Designing a nanobody against chorismate mutase

The target is chorismate mutase from Actinomycetes: MTKDHANGDPAPGTGTGAPRDGSGELRIRVPDASRITDLTAARAAIDAIDAALADLLARRTEVAGVVQRLKPVGGFAGRNPERERQIVAAMAERAPALGPDRLARIMNAVIEAGLEVAEETSRG

The starting nanobody, numbered sequentially along its chain, is: QVQLVESGGGLVQAGDSLRLSCAASGRSVSELYMAWFRQAPGKEREFVAAIRPNSRRTYYADSVRGRFTISKDNAKNTVNLRMNSLKSEDTAIYYCAAAPLFQLLFEDPGSGNAYWGQGTQVTVSS

The predicted pose of the binder on its target:
């Protein structure tokens, strides 16, 4: 991974998602909810968060594809239940309001979507 | 509220084929991850195969990939395991399982987060 954004974080409060290239480090600015005072600003903040989320999901899908290609033949076709349980537990610590049950449902869908993309890409 | 009943086990010789069936009631097999696990004497229960909700996409343990095929029959509300090229190490009790999320299949059966059948014995003699 080549970094061209390592020490050049954008100034606070101007946030669109960080510039992206397909080979570089992804950096993301997220609006601070405590500074939102009206509906228009709230909607703009959600839009910025959703854009960042899409970028993260795209990168996660790319990395999952790399993992799929690097694994030995076999496994659960890209599923590892113990690792998935650990992922959900770690995410629940970072996002306690969502909690492990909601995060488990979210991550199951994310993992399945990534596997579908990886399989479609490998078939052409 | 899901009940699972396995059938089709028996005694076969190495190299033979066998087809297991799991009849589900209470919910459609299309709505759940449906799976087969097996447990040999003295060993922990291990994953064999699974099929995704609303999909034909399947997962297999390395030890059975290429030899076993899992499939659903939505009209009969069953899930099947066709086992080809059986080996003595395939000898086990085979359990049907169901869950709304893949990871729940791997929690302790006593936790109640997945549904389990009573099992059917498969014995492969050499």
């Amino acid at each position: 991974m080549t970094k061209d954004h390592a020490n050049g974080d954008p100034a606070p409060g101007t946030g669109t998602g960080a510039p992206r290239d397909g080979s570089g480090e992804l950096r993301i600015r997220v609006p601070d909810a405590s500074r939102i005072t009206d509906l228009t600003a709230a909607r703009a903040a959600i839009d910025a968060i959703d854009a960042a989320l899409a970028d993260l999901l795209a990168r996660r899908t790319e990395v999952a594809g790399v993992v799929q290609r690097l694994k030995p033949v076999g496994g659960f076709a890209g599923r590892n239940p113990e690792r998935e349980r650990q992922i959900v537990a770690a995410m629940a610590e970072r996002a306690p309001a969502l909690g492990p049950d909601r995060l488990a449902r979210i991550m199951n869908a994310v993992i399945e979507a990534g596997l579908e993309v990886a399989e479609e890409t490998s078939r052409g | 509220q899901v009940q699972l009943v396995e059938s089709g086990g028996g005694l076969v010789q190495a190299g033979d084929s066998l087809r297991l069936s799991c009849a589900a009631s209470g919910r459609s097999v299309s709505e759940l991850y449906m799976a087969w696990f097996r447990q040999a004497p003295g060993k922990e229960r291990e994953f064999v195969a699974a099929i995704r909700p609303n999909s034909r996409r399947t997962y297999y343990a390395d030890s059975v990939r290429g030899r076993f095929t899992i499939s659903k029959d939505n009209a009969k509300n069953t899930v099947n395991l066709r086992m080809n090229s059986l080996k003595s190490e395939d000898t086990a009790i085979y359990y049907c399982a169901a869950a709304p999320l893949f990871q729940l299949l791997f929690e302790d059966p006593g936790s109640g987060n997945a549904y389990w059948g009573q099992g059917t014995q498969v014995t492969v003699s050499s």

The structures and outcomes described here are computed predictions, and none has been verified by measurement.

The first trial is L101→F, in the binder's CDR3, where leucine rests against target residues A104, R105 and N108. How does this mutation change binding?

Prediction: It erodes binding. The model no longer places the nanobody with confidence, perhaps because a rigid ring fits this stretch of helix less well than leucine does. The starting design remains the incumbent, the best design so far.

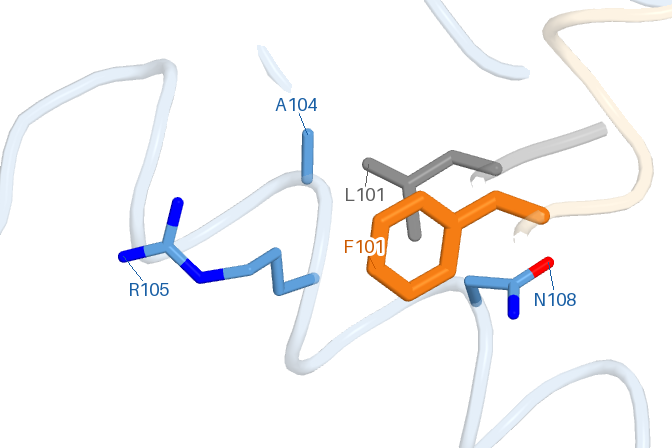
L101→F beside target A104, R105 and N108, with the old side chain gray, the new one orange and the target's residues blue. Only one of the repeated predictions is pictured each time, with dashes for its possible hydrogen bonds; some don't hold up in repeat predictions, and the text doesn't count them.

The next trial is Y33→F + R57→M + A114→N. The binder's Y33, in CDR1, hydrogen-bonds to target N108 and E112. Its R57, in CDR2, lies against target E116 and forms a salt bridge with E119, while its A114, in CDR3, has no lasting contact. Does the combination reduce affinity?

Prediction: Yes, it reduces it. No reliable pose emerges, and the incumbent stays. Losing the tyrosine's hydroxyl or the arginine's charge could matter, but the trial cannot separate the mutations.

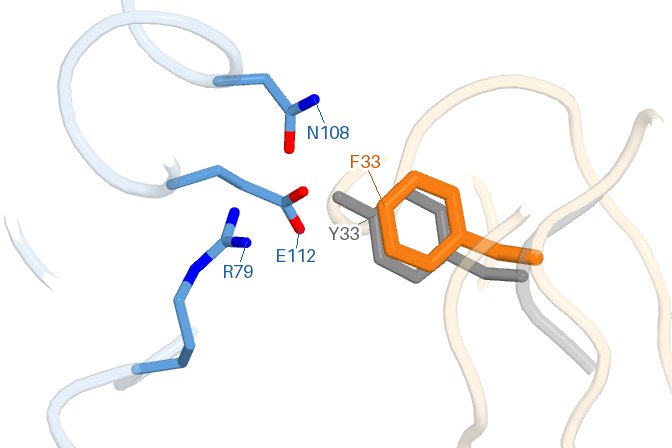
Y33→F with target R79, N108 and E112.

Y33→P replaces that same tyrosine alone, where it both packs against and hydrogen-bonds to target N108 and E112. Is binding enhanced?

Prediction: No, it is greatly diminished. The binding mode becomes uncertain, and the mutation is dropped. Proline has neither the reach nor the hydroxyl of tyrosine, and it may also strain the backbone.

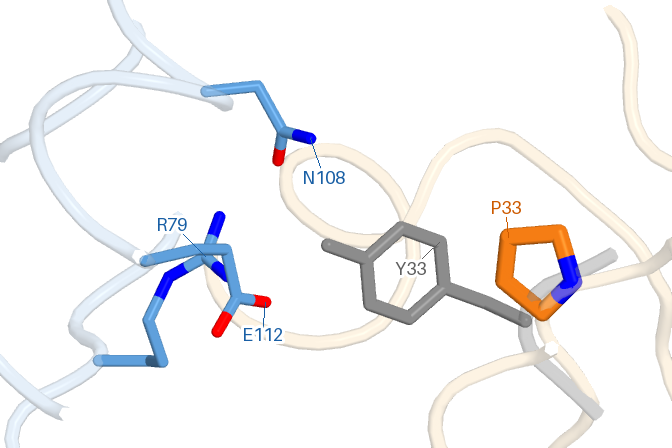
Y33→P, laid onto the incumbent's pose, with target R79, N108 and E112.

In the binder's CDR2, R52 forms salt bridges with target E112 and E116. Should we expect R52→T to leave binding intact, or change it?

Prediction: Change it, much for the better. Threonine simply packs against E112, and new contacts appear around it. The binder's Y33 hydrogen-bonds to target R79, its R56 forms a salt bridge with E116, and its R57 hydrogen-bonds to the backbone of A77. The long arginine probably crowded its neighbours, costing more than its salt bridges supplied. This variant becomes the incumbent.

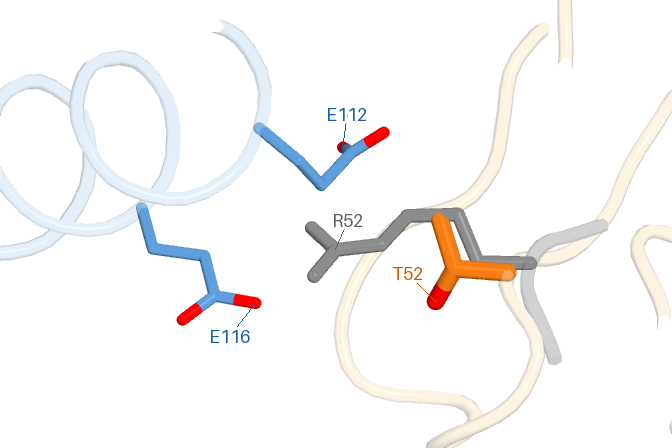
R52→T with target E112 and E116.

The binder's Y33 now hydrogen-bonds to target R79, N108 and E112. What does Y33→W do to affinity?

Prediction: It lowers it. Tryptophan lies against R79 and E112 but makes none of those hydrogen bonds. A larger ring apparently cannot substitute for a well-placed hydroxyl, which can both donate and accept. Tyrosine stays.

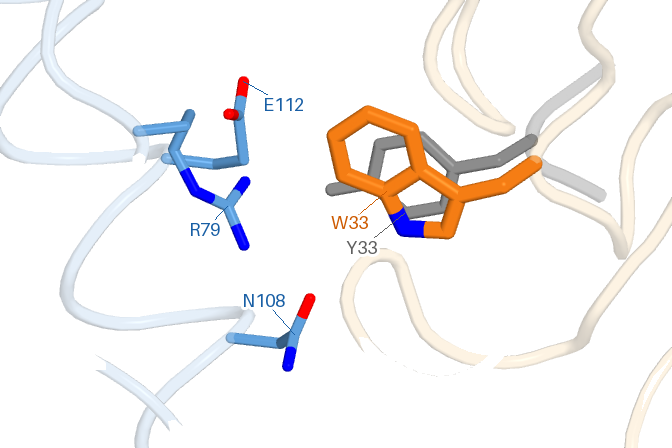
Y33→W with target R79, N108 and E112.

Q103, in the binder's CDR3, only grazes target P81, E84, R85 and A104. How does Q103→L change binding?

Prediction: It boosts binding. Leucine settles against E84. Charged side chains have nonpolar stems, and leucine may cover such a surface better than a loosely held glutamine. The incumbent now carries R52→T + Q103→L.

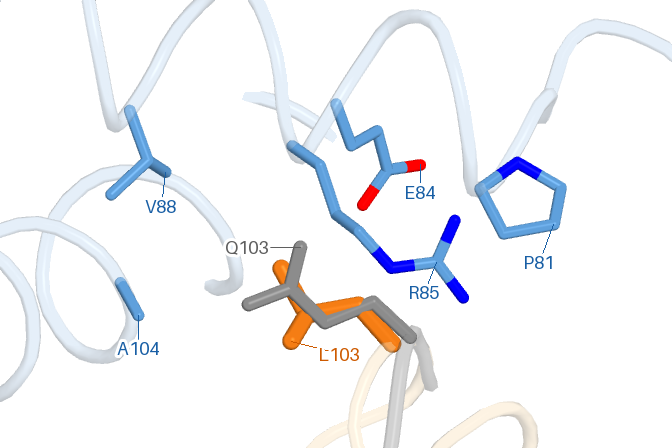
Q103→L with target P81, E84, R85, V88 and A104.

Next door, the binder's F102 packs against target F76 and R79, and its backbone hydrogen-bonds to N108. Does F102→H reduce affinity?

Prediction: Yes, sharply. The model finds no dependable pose, and the incumbent stands. Histidine could still offer the backbone bond, so the likelier cause is putting a smaller, more polar ring against the target's loop.

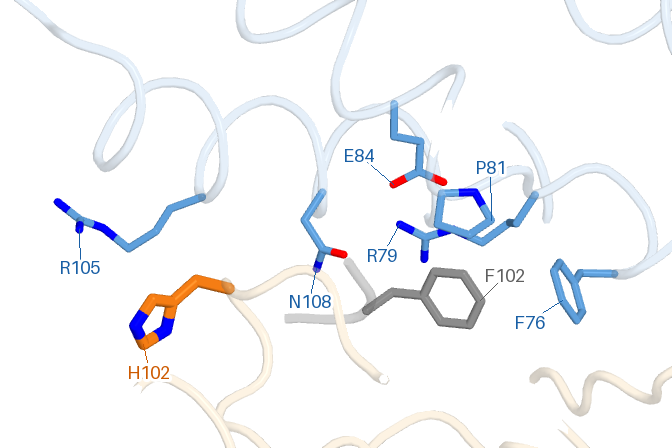
F102→H, laid onto the incumbent's pose, with target F76, R79, P81 and N108.

The binder's Y59, in CDR2, touches target F76, R79 and L115 and hydrogen-bonds to E112. Is binding enhanced by Y59→I?

Prediction: No, it is much diminished. Isoleucine touches only F76. The binder's T52 and R57 also meet that target residue, while its framework residue F47 loses it. Target R79 loses its bond with the binder's Y33, and E112 its contact with T52. The tyrosine seems to keep the surrounding interface in register, and it is retained.

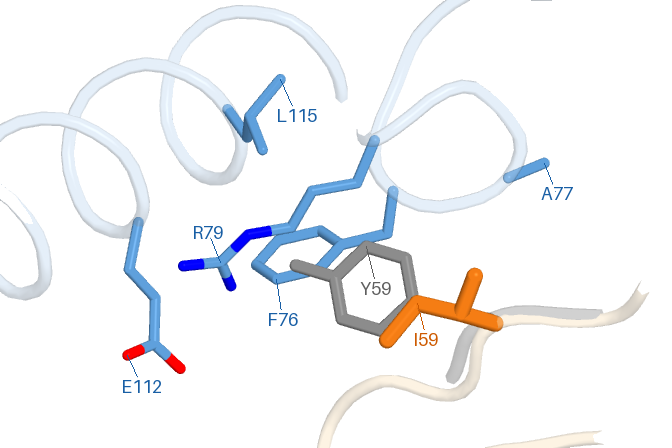
Y59→I with target F76, A77, R79, E112 and L115.

In the incumbent, R57 forms salt bridges with target E112 and E119, lies along L115 and E116, and hydrogen-bonds to the backbone of A77. Should we expect R57→H to leave binding intact, or change it?

Prediction: Change it, much for the worse. Histidine touches target F76 and E116 and hydrogen-bonds to E119, but the salt bridges and the L115 contact disappear. The binder's Y59 takes over from Y33 in bonding to target R79, and its F47 and T52 lose their packing. A short ring may be unable to follow the helix as a long, flexible chain does. The incumbent is unchanged.

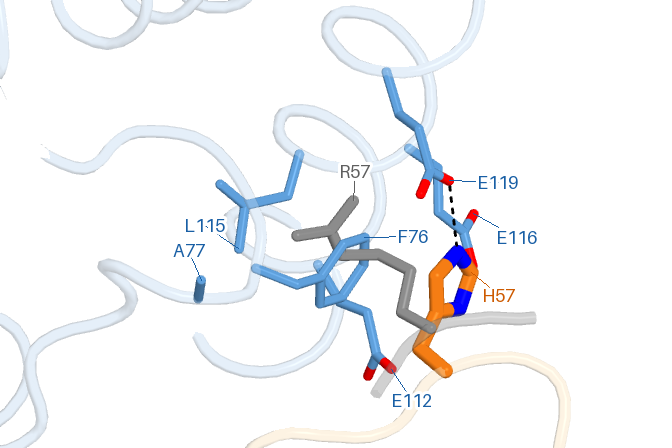
R57→H with target F76, A77, E112, L115, E116 and E119.

Now consider Y59→H + L101→T + L103→Y. The binder's Y59 spans target F76, R79, E112 and L115, its L101 covers A104, R105 and N108, and its L103 touches E84. What does this trial do to affinity?

Prediction: It lowers it greatly. Histidine keeps only the R79 contact, threonine lets go of A104, and the binder's T52 leaves E112. The new tyrosine spreads over target P81, E84, R85 and A104, yet the set is discarded. The lost hydrogen bond from binder position 59 to E112 is a plausible cause, echoing Y59→I, though no mutation is isolated here.

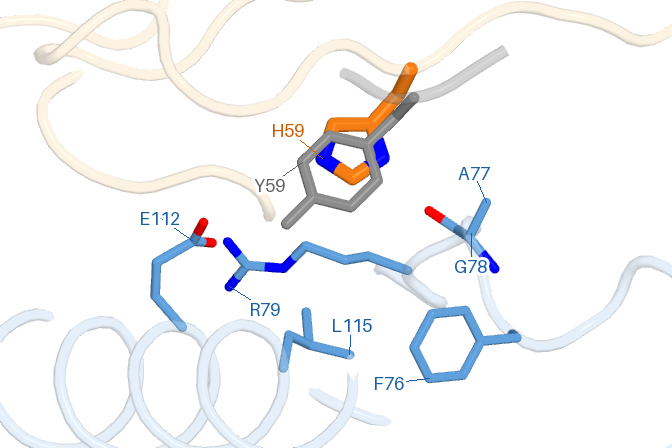
Y59→H with target F76, R79, E112 and L115.

Y33→A cuts the binder tyrosine that links target R79, N108 and E112 down to a methyl group. How does it change binding?

Prediction: It erodes binding severely. The model cannot settle on a placement, and the incumbent holds. Together with the proline and tryptophan results, this suggests that the site needs both tyrosine's reach and its hydroxyl.

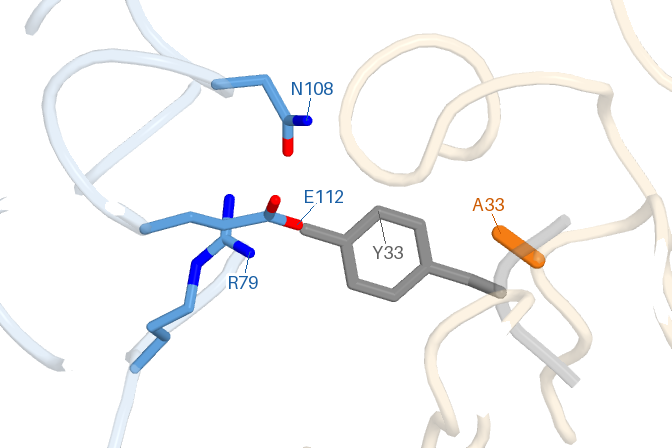
Y33→A with target R79, N108 and E112.

The next trial is T52→S + R57→M + G110→R. The binder's T52 packs against target E112, its R57 reaches A77 and the helix from E112 to E119, and its G110, in CDR3, has no steady partner. Do these mutations reduce affinity?

Prediction: No, they raise it. Serine only brushes E112, and the binder's R110 finds no steady partner either. Methionine gives up the salt bridges and the backbone bond but lies along target E112, L115 and E116. The binder's Y33 also gains packing against E112, and its R56 against E116. Length and flexibility may matter more than charge at position 57, although R57→M also belonged to an earlier losing set and cannot be credited alone. All three mutations join the incumbent.

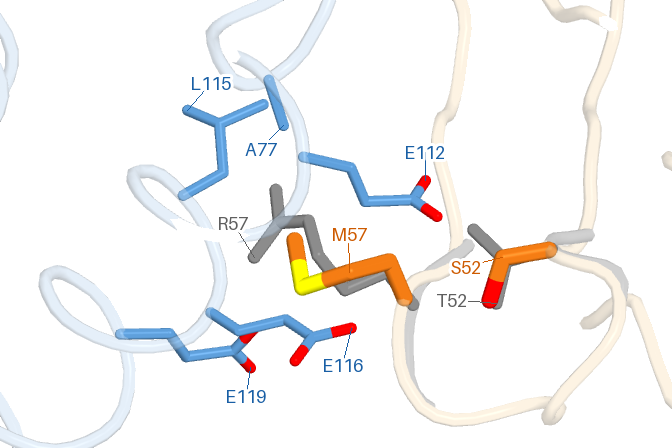
R57→M + T52→S with target A77, E112, L115, E116 and E119.

The binder's S52 now makes only glancing contact with target E112. Is binding enhanced by S52→H?

Prediction: No, it is strongly diminished. Histidine packs against and hydrogen-bonds to E112, and the binder's F102 and L103 pick up target P81 and E84, respectively. However, its M57 loses contact with E112, and its Y59 loses its hydrogen bond there. As with arginine, a bulky residue at position 52 seems to displace more useful partners. Serine stays.

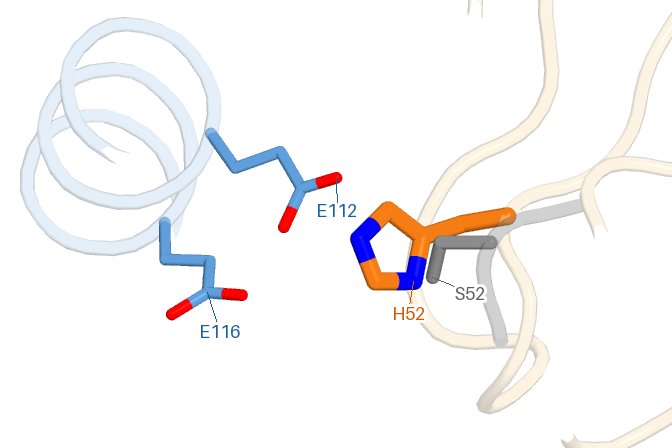
S52→H with target E112 and E116.

S52→L + Y59→Q + F106→L alters the binder's serine beside target E112, its tyrosine that touches R79 and bonds to E112, and a CDR3 phenylalanine resting on F76 and P81. Should we expect binding to stay intact, or change?

Prediction: It changes, much for the worse. No trustworthy pose is found, so the incumbent remains. Added bulk at position 52 and the loss of aromatic rings could each contribute, but their shares are unknown.

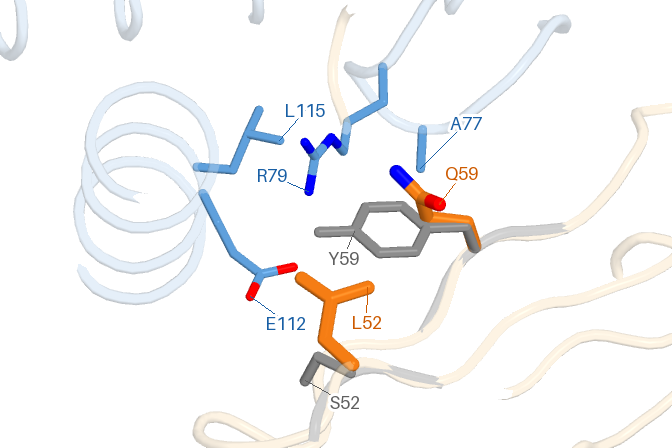
Y59→Q + S52→L, laid onto the incumbent's pose, with target A77, R79, E112 and L115.

In S52→I + M57→L + F102→Y, the binder's serine skims target E112, its methionine lines E112, L115 and E116, and its phenylalanine packs against R79 while bonding to N108 through the backbone. What happens to affinity?

Prediction: It falls steeply. The nanobody shifts on the target. Isoleucine packs against E112, leucine trades E112 for E119, and tyrosine hydrogen-bonds to the backbone of R79, with the N108 bond gone. The binder's Y33 loses its bond to R79 and its packing against N108, and its F47 leaves target F76. Crowding at position 52 could again be involved, though any of the mutations might drive the shift. None is kept.

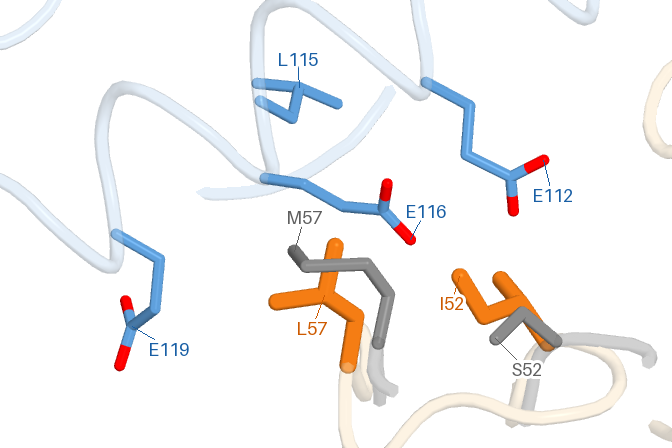
M57→L + S52→I with target E112, L115, E116 and E119.

The best design overall carries R52→S + R57→M + Q103→L + G110→R. It has a confidently modelled interface and is predicted to bind far better than the starting nanobody.

Its sequence is: QVQLVESGGGLVQAGDSLRLSCAASGRSVSELYMAWFRQAPGKEREFVAAISPNSRMTYYADSVRGRFTISKDNAKNTVNLRMNSLKSEDTAIYYCAAAPLFLLLFEDPRSGNAYWGQGTQVTVSS

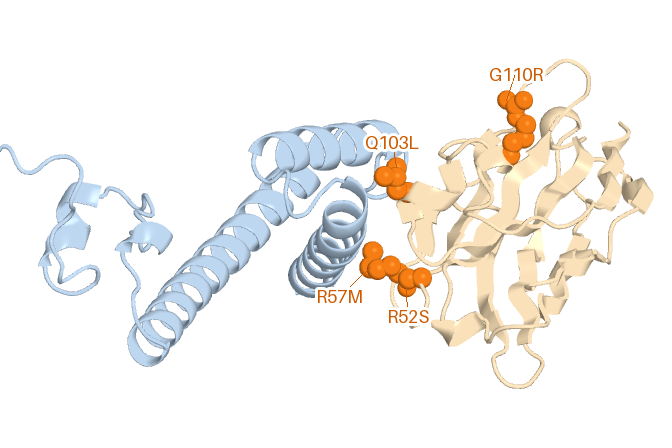
The final complex, with the target pale blue, the binder pale orange and the side chains that differ from the start as orange spheres.

What does this target want from a binder? The predictions favor tyrosines at binder positions 33 and 59, which share target R79 and E112, with Y33 also bonding to N108. Beside them, they favor a small serine or threonine at position 52 and a long, flexible side chain at 57 to follow target L115 and E116, with the binder's R56 alongside.

In CDR3, the predictions favor leucine at 101 against target A104, R105 and N108, phenylalanine at 102 against R79, and leucine at 103, which ends up against P81 and R85. The binder's F47 and F106 cover target F76, and its framework residues D62 and R65 hydrogen-bond to the backbone of G75, though none of these is tested alone.

The predictions argue against replacing either tyrosine, adding bulk at position 52, putting histidine at 57 or 102, or putting phenylalanine at 101. Although the target helix is rich in glutamate, a salt bridge or hydrogen bond to it appears worthwhile only when it leaves room for the neighbouring contacts.